A glutamine in a helix of the sulfurtransferase TusE marks this site: a polar side chain among aromatic and aliphatic neighbours, hydrogen-bonded to the backbone of the starting nanobody. All structures and binding outcomes here are computer predictions, based on a model's assessment of the interface, and none is measured.

Target: MEFNGTEISTDAQGYLTHLQDWSEALAGEIARREGITLSEAHWQVIHFVRAFYLQYNTSPAVRMLVKAMAQAYGEEKGNSRYLFRLFPEGPAKQATKIAGLPKPVKCL

Starting nanobody: EVQLVESGGGLVQPGRSLTLSCAASGFTVSDWAMGWYRQAPGKQRELVAAIFGRYTNYADSVKGRFTISRDNAKNSIYLQMNSLRPEDTALYYCAAIDVRISERYWGQGTQVTVSS

In silico complex, binder last:
């Protein structure tokens, strides 16, 4: 994909192939291509997914993301309805892509 | 400049308790992912406890005995270690992660030795 005059390498599904290319500005462009305008609520999830990946070297599955958001920000933000409203095509999938992280392994 | 300073390590008998402290400067602890890691001689460094926002998680080997906490006013995190065992003997590190740029910072470590 092209971003700020630079070609950014992605796989066929749009995940970054070079994690070091990521920036918060690039996250905004990835989100826009996913049909999402990033709000503060989106950033809370994206930062959590990045924290999780950097600590555990894997991305959280949907169930873990829901549980973690409930612990971190309360039940009103830690439920599937809320997360799917933010990321309509799948919170774990879309948040991981926008966070510039490797495609989730299905068995996680 | 990001700095992490651990304290509270020492030599203790099995079954006793210790509290580790990590004083942070150069960033706000509530804004970053933080955790405690440990490394025993000849072993790999392992995550012991993590905190981000109000989310906490623990290694299975310490669950129920160790508690991570954060004091925003003192810009510090803590590890309460109860029911210590000889296998808990390790160099304990505080770690902080700036998720926006994928930067990880380490303290110098504090030694915990559990021996009779």
């Amino acid at each position: 994909m092209e971003f700020n005059g630079t070609e950014i390498s992605t796989d066929a599904q749009g995940y970054l192939t070079h994690l070091q290319d990521w920036s918060e500005a690039l996250a905004g462009e990835i989100a826009r291509r996913e049909g999402i305008t990033l709000s503060e609520a989106h950033w809370q999830v994206i930062h959590f997914v990045r924290a999780f990946y950097l600590q555990y070297n894997t991305s959280p599955a949907v169930r873990m993301l829901v549980k973690a958001m409930a612990q971190a920000y309360g039940e009103e933000k830690g439920n599937s309805r809320y997360l799917f409203r933010l990321f309509p095509e799948g919170p774990a999938k879309q948040a991981t892509k926008i966070a510039g992280l490797p495609k989730p392994v299905k068995c996680l | 400049e990001v700095q992490l300073v651990e304290s509270g390590g020492g030599l203790v008998q099995p079954g006793r308790s210790l509290t580790l402290s990590c004083a942070a400067s150069g960033f706000t602890v509530s804004d970053w992912a933080m955790g405690w890691y440990r490394q025993a001689p000849g072993k790999q460094r392992e995550l012991v406890a993590a905190i981000f926002g109000r989310y906490t998680n623990y290694a299975d080997s310490v669950k129920g005995r160790f508690t991570i906490s954060r004091d925003n006013a003192k810009n510090s995190i803590y590890l309460q270690m109860n029911s210590l065992r000889p296998e808990d003997t390790a160099l304990y590190y505080c770690a902080a992660i700036d998720v926006r740029i994928s930067e990880r910072y380490w303290g110098q470590g504090t030694q915990v030795t559990v021996s009779s």

Numbering runs sequentially along each chain, with no antibody scheme. Initially, the binder's CDR2 lies against target residues including F48, Y56 and A72, while CDR3 meets E24, H47, R50, A51, L54 and that glutamine, Q55. Each round edits the best design so far, called the template.

Problem: What do the CDR3 edits R100D and S102Y do to the starting design?

Solution: Predicted binding is greatly reduced. In the template, R100 rests against target E24 and H47, and S102 hydrogen-bonds to target R50. The variant has no reliable pose. Aspartate may be repelled by E24, or tyrosine may not fit.

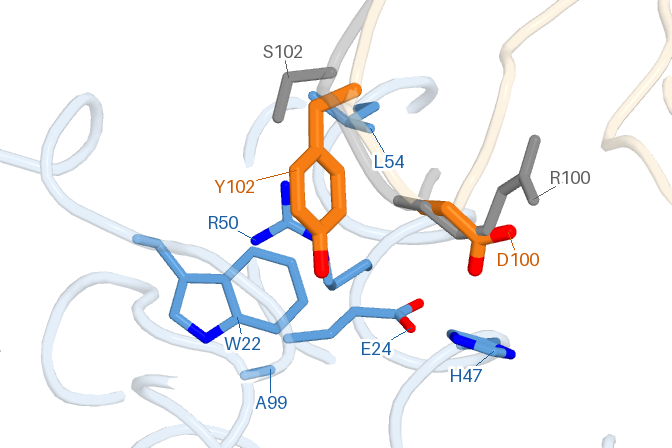
R100D and S102Y overlaid on the template pose near target E24, H47 and R50, with old side chains gray, new ones orange and target residues blue. Throughout, dashed lines are the polar contacts of just the one model drawn; the text follows the consensus of the predictions, so the two can differ.

Problem: How does F52Y, in the binder's CDR2, fare?

Solution: It is predicted to bind far better and becomes the template. Both rings lie against target H47, F48 and A51. Nearby, binder Y55 gains contact with target Y56, while binder N57 loses its hydrogen bond to that residue. The added hydroxyl may suit the patch's polar edge, though no new hydrogen bond explains the gain.

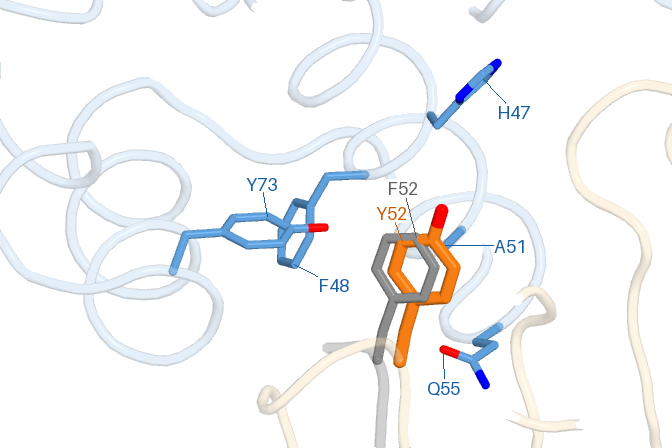
F52Y beside target H47, F48 and A51.

Problem: What follows from V99W and I101Y in CDR3?

Solution: The pair is expected to reduce affinity sharply. Template V99 nestles among target H47, R50, A51 and L54, its backbone bonded to R50, whereas I101 only grazes R50. The variant cannot be placed with confidence. Tryptophan may overfill the valine's space, but the tyrosine could also contribute.

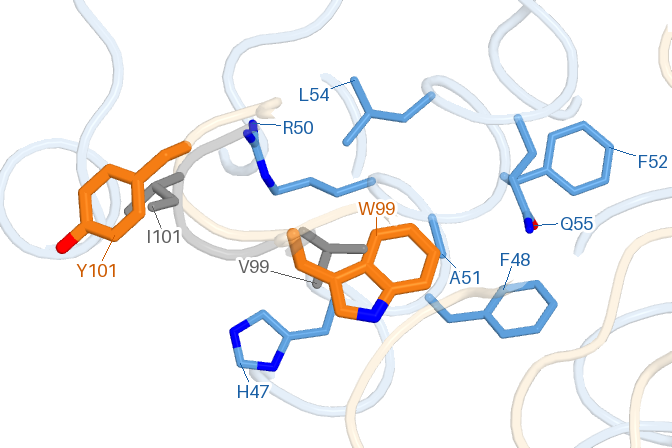
V99W and I101Y overlaid on the template pose near target H47, R50, A51 and L54.

Problem: How does the template respond to Y55M in CDR2 with R104Y in CDR3?

Solution: Predicted binding falls steeply, leaving no dependable pose. Binder Y55 spreads across target F48, F52, Y56, A68, Q71 and A72, and binder R104 hydrogen-bonds to the backbone of target L54. Flexible methionine may replace a flat ring poorly, and tyrosine may miss the arginine's bond.

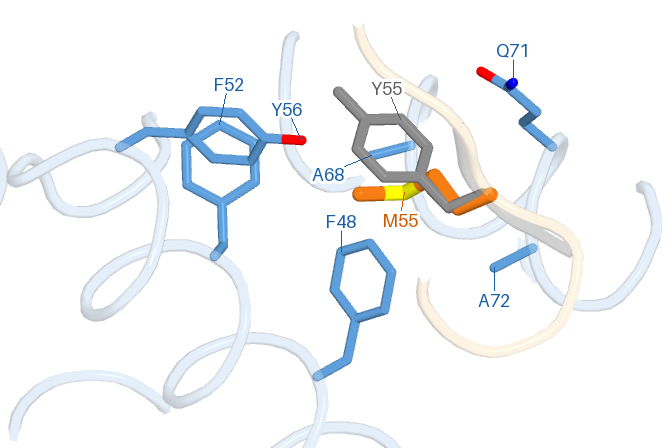
Y55M overlaid on the template pose among target F48, F52, Y56 and A68.

Problem: What about Y55P in CDR2 with S102D in CDR3?

Solution: This variant is predicted to bind much worse, and its placement is uncertain. Proline removes the ring covering the target's aromatic patch and constrains the loop. Aspartate could in principle pair with target R50, the serine's partner, but its own effect cannot be separated here.

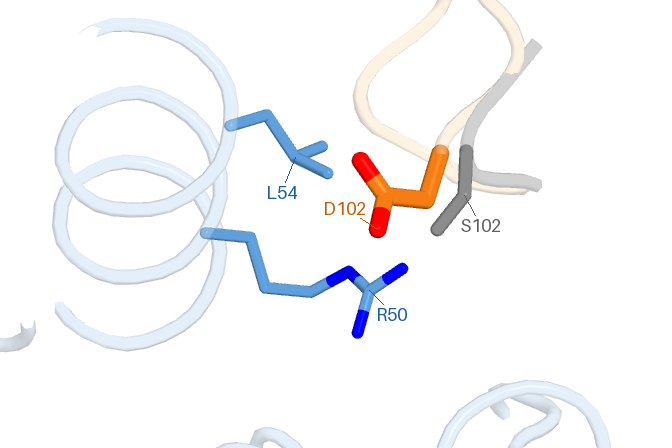
S102D overlaid on the template pose beside target R50 and L54.

Problem: What happens with I51S in CDR2 and R100L in CDR3?

Solution: Predicted binding is reduced. Binder position 51 only brushes target Q55 in either form. Leucine at 100 still touches target E24, but loses H47 and offers no positive charge. Binder Y55 also loses target Y56, Q71 and A72, and new contacts elsewhere with target Q55 and Y56 apparently fail to compensate.

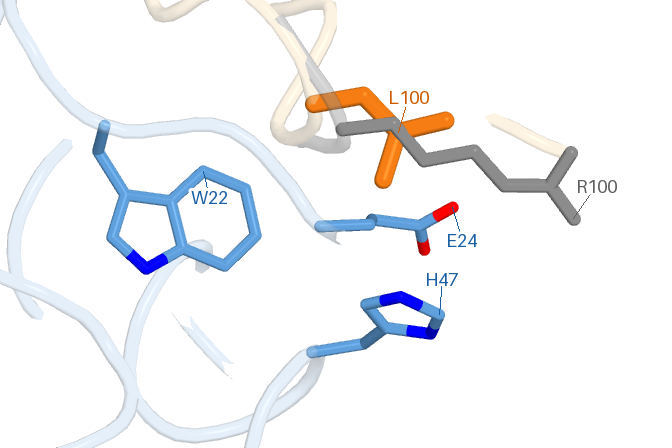
R100L beside target W22, E24 and H47.

Problem: What does the single CDR1 edit G35L do?

Solution: A large drop in affinity is expected. The glycine lies just within reach of target Q55, and with leucine no convincing pose emerges. There may be no room for a large side chain so close to binder M34, whose backbone bonds to Q55.

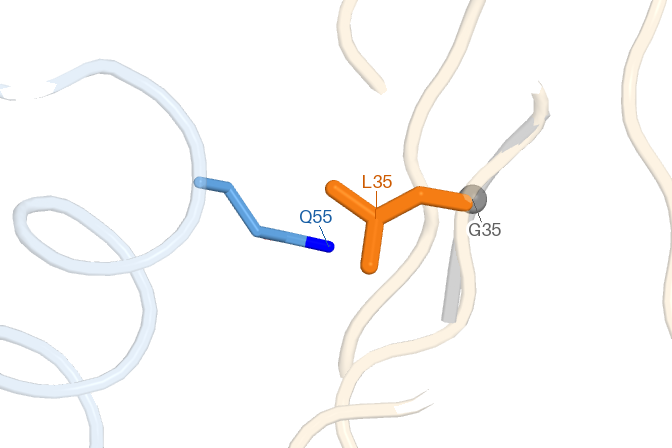
G35L overlaid on the template pose beside target Q55.

Problem: How do A33L in CDR1 and R100Y in CDR3 fare together?

Solution: They greatly reduce predicted binding, and the new contacts cannot be trusted. The template's small A33 sits against target A51 and Q55, where leucine may crowd the helix. Tyrosine at 100 also gives up the positive charge beside target E24.

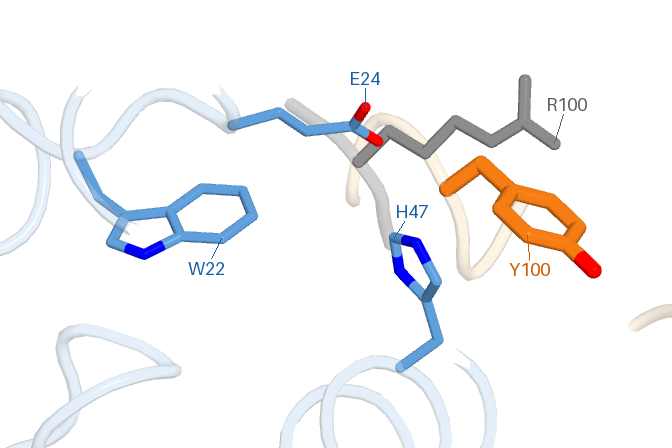
R100Y near target W22, E24 and H47.

Problem: What is the effect of Y55L in CDR2 with R100W in CDR3?

Solution: Predicted binding is much weaker, with no well-defined pose. Leucine probably covers the patch around target F48 and Y56 less fully than tyrosine, while tryptophan puts neutral bulk beside target E24 and H47. Either edit could be responsible.

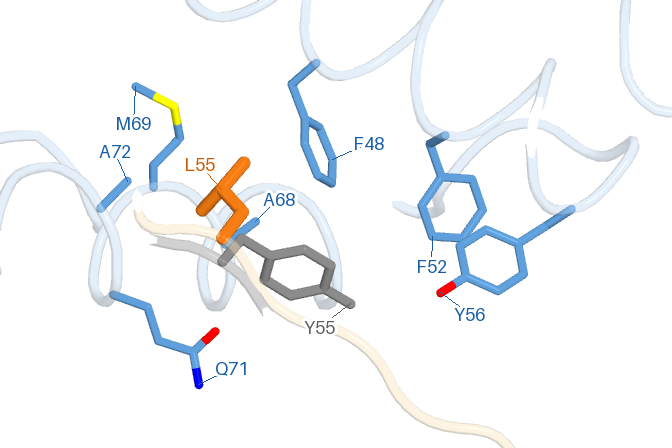
Y55L among target F48, F52, Y56 and A68.

Problem: What do two threonines, Y52T in CDR2 and V99T in CDR3, bring?

Solution: The design is predicted to bind far worse. Binder T52 keeps target F48 but loses H47 and A51. Binder T99 retains the backbone bond to target R50 and gains a hydrogen bond to H47, yet loses L54. The new polar contact seems a poor trade for the lost packing.

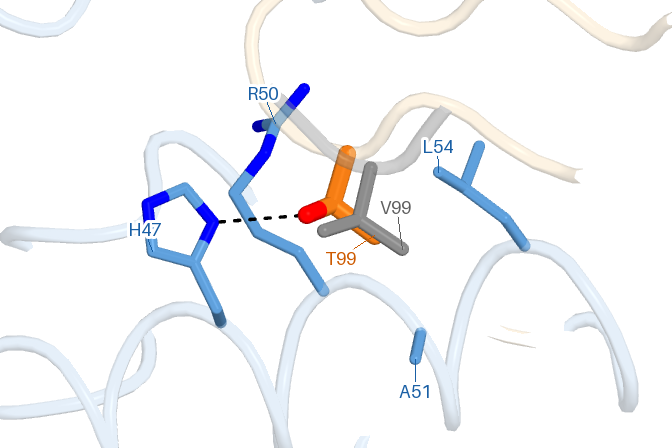
V99T among target H47, R50, A51 and L54.

Problem: What comes of removing hydroxyls through Y55F in CDR2 and S102A in CDR3?

Solution: Predicted binding is improved, and both edits join F52Y in the template. Binder F55 settles on target F48, M64 and A68, a smaller, nonpolar footprint. Binder A102 trades the hydrogen bond to target R50 for contact with L54. Meanwhile, the backbone of binder R100 bonds to R50, and binder N57 regains its bond to target Y56. Better matching of nonpolar surfaces is plausible, but neither edit can claim the gain alone.

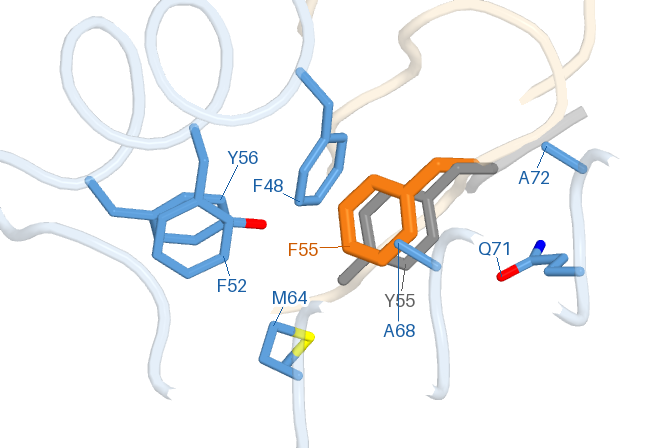
Y55F among target F48, Y56, M64 and A68.

Problem: What does R100D do by itself in this template's CDR3?

Solution: It is expected to reduce affinity greatly. Here R100 forms a salt bridge with target E24, alongside its backbone bond to R50. Although the variant yields no reliable pose, the lone edit suggests that replacing this attraction with two neighbouring acids is costly.

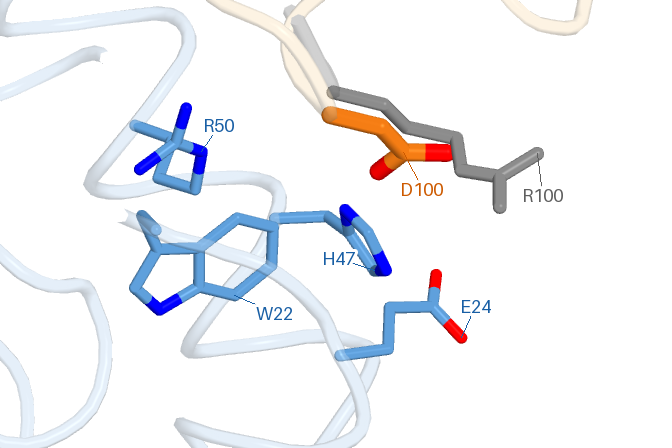
R100D near target E24, H47 and R50.

Problem: How does a round with T56S in CDR2 and I97W in CDR3 turn out?

Solution: Predicted binding drops sharply. Binder position 56 skims target Q71 before and after. Binder I97 touches target L54 and Q55, but tryptophan keeps only L54. The nanobody shifts, and its A33, M34 and L47 lose their contacts with Q55, suggesting that the large ring pries this region apart.

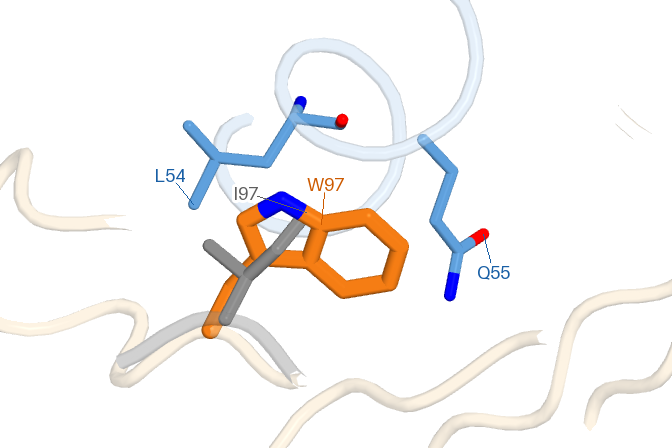
I97W beside target L54 and Q55.

Problem: What results from G53V in CDR2 and I101T in CDR3?

Solution: The pair is expected to enhance affinity, and both enter the template. Where glycine has no lasting contact, valine reaches target A72 and Y73. Binder position 101 stays at the fringe of target R50. Among other adjustments, binder F55 exchanges target M64 for Y56. The valine's added packing is a plausible cause, though the round does not isolate it.

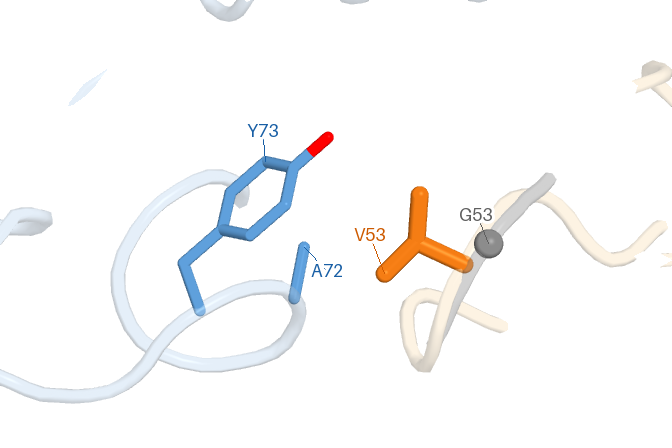
G53V beside target A72 and Y73.

Problem: What happens when Y52F in CDR2 accompanies A102Y in CDR3?

Solution: The variant is predicted to bind much worse. Binder F52 keeps target F48 and A51 but loses H47. Binder Y102 extends beyond target L54 to L19, R50 and L101, while binder I97 loses target Q55. Undoing the earlier favorable F52Y may explain the drop, and the wider reach at 102 does not rescue the pair.

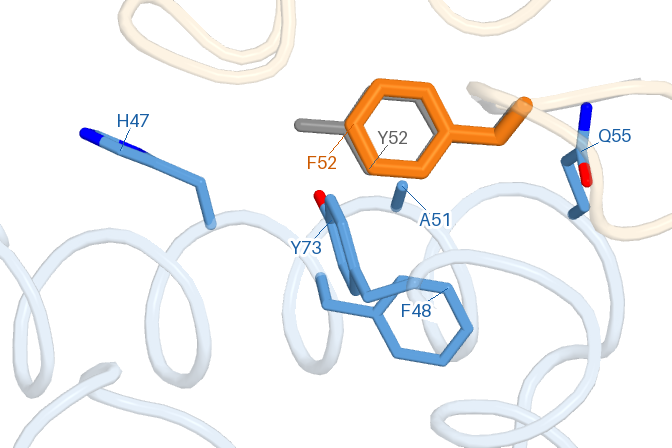
Y52F near target H47, F48 and A51.

Problem: How does N57V in CDR2 compare with the template?

Solution: Predicted binding is reduced. Both side chains lean on target Y56, so the contacts do not explain the difference. Asparagine hydrogen-bonds to Y56 in some other designs, hinting that polarity is useful here.

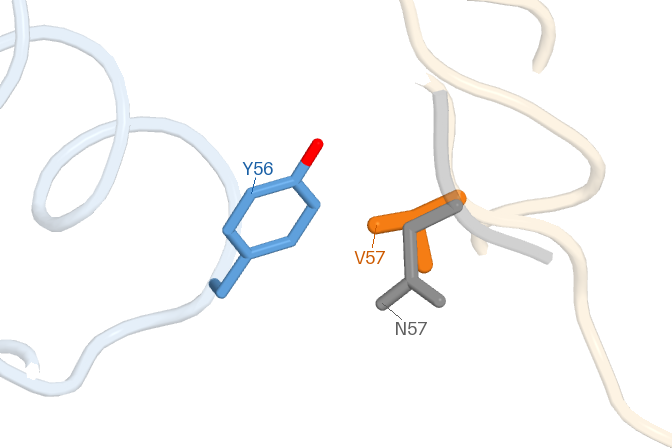
N57V beside target Y56.

Problem: What do F55Y in CDR2 and R100Y in CDR3 do together?

Solution: They are expected to reduce affinity. Binder position 55 keeps the same partners. Binder Y100 hydrogen-bonds to target E24 in place of the salt bridge and gains contacts with H47 and R50, while binder Y52 loses H47. A neutral bond may be worth less than the charge pair, though the restored hydroxyl at 55 may also matter.

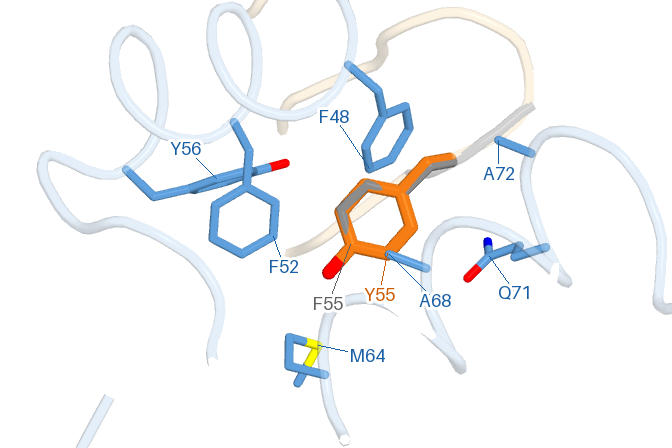
F55Y among target F48, F52, Y56, A68 and Q71.

Problem: Where do Y52L in CDR2 and R104V in CDR3 lead?

Solution: Predicted binding is greatly reduced, and the nanobody changes position. Leucine touches target F48, A51 and F52 but misses H47. Valine cannot make the arginine's hydrogen bond to the backbone of target L54 and finds no stable partner. Both losses could contribute.

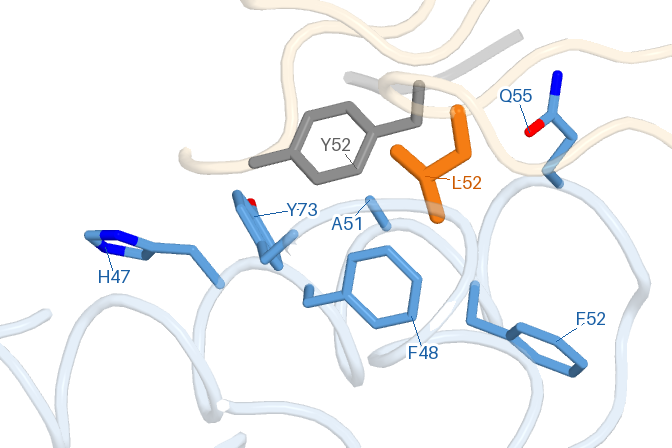
Y52L among target H47, F48, A51 and F52.

Problem: What does Y52G in CDR2 do alone?

Solution: It is predicted to bind far worse. Glycine gives up the ring's contacts with target H47, F48 and A51, and neighbouring binder V53 loses target A72 and Y73. Binder K63 also approaches the like-charged target K67. The tyrosine appears both to fill its own site and to position the surrounding loop.

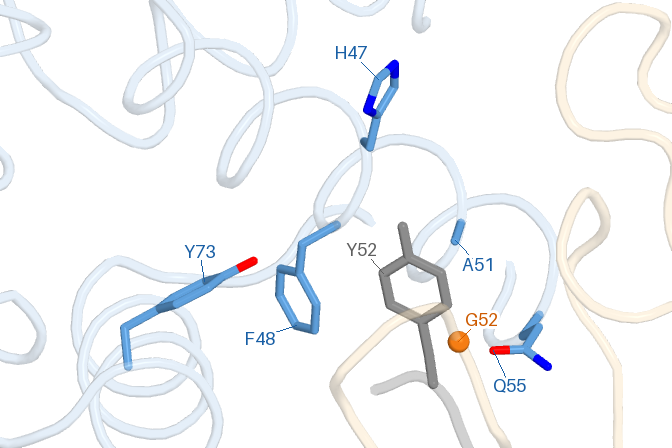
Y52G near target H47, F48, A51 and Y73.

The best design carries F52Y, G53V, Y55F, I101T and S102A. It is predicted to bind far better than the starting nanobody, with a confidently modelled interface.

Final nanobody: EVQLVESGGGLVQPGRSLTLSCAASGFTVSDWAMGWYRQAPGKQRELVAAIYVRFTNYADSVKGRFTISRDNAKNSIYLQMNSLRPEDTALYYCAAIDVRTAERYWGQGTQVTVSS

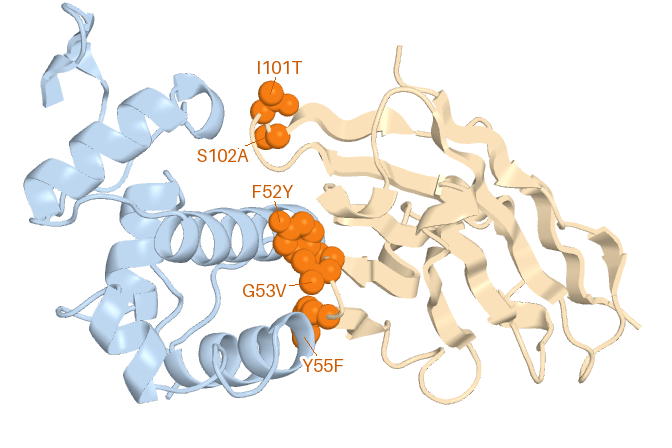
The final complex, with the target pale blue, the binder pale orange and side chains that differ from the start as orange spheres.

Against TusE, the predictions favor two aromatic anchors in the binder's CDR2. Tyrosine at 52, over target H47, F48 and A51, has the clearest support. Phenylalanine at 55 covers the patch around target F48, F52 and Y56. Beside them, valine at 53 reaches target A72 and Y73, and asparagine is preferred to valine at 57.

In CDR3, they favor arginine at 100 opposite target E24, and modest nonpolar side chains at 97, 99 and 102 along the target helix bearing A51 and L54. Arginine at 104 supplies a hydrogen bond to that helix's backbone. The preferences at binder positions 53, 55, 97, 99, 102 and 104 rest on paired edits and are less certain.

Finally, the predictions favor leaving room for target Q55 to reach the backbone of binder M34 and I51, with small residues at 33 and 35. They disfavor an acid at 100, the loss of either CDR2 ring, and designs that add bulk at binder positions 33, 35, 97 or 99.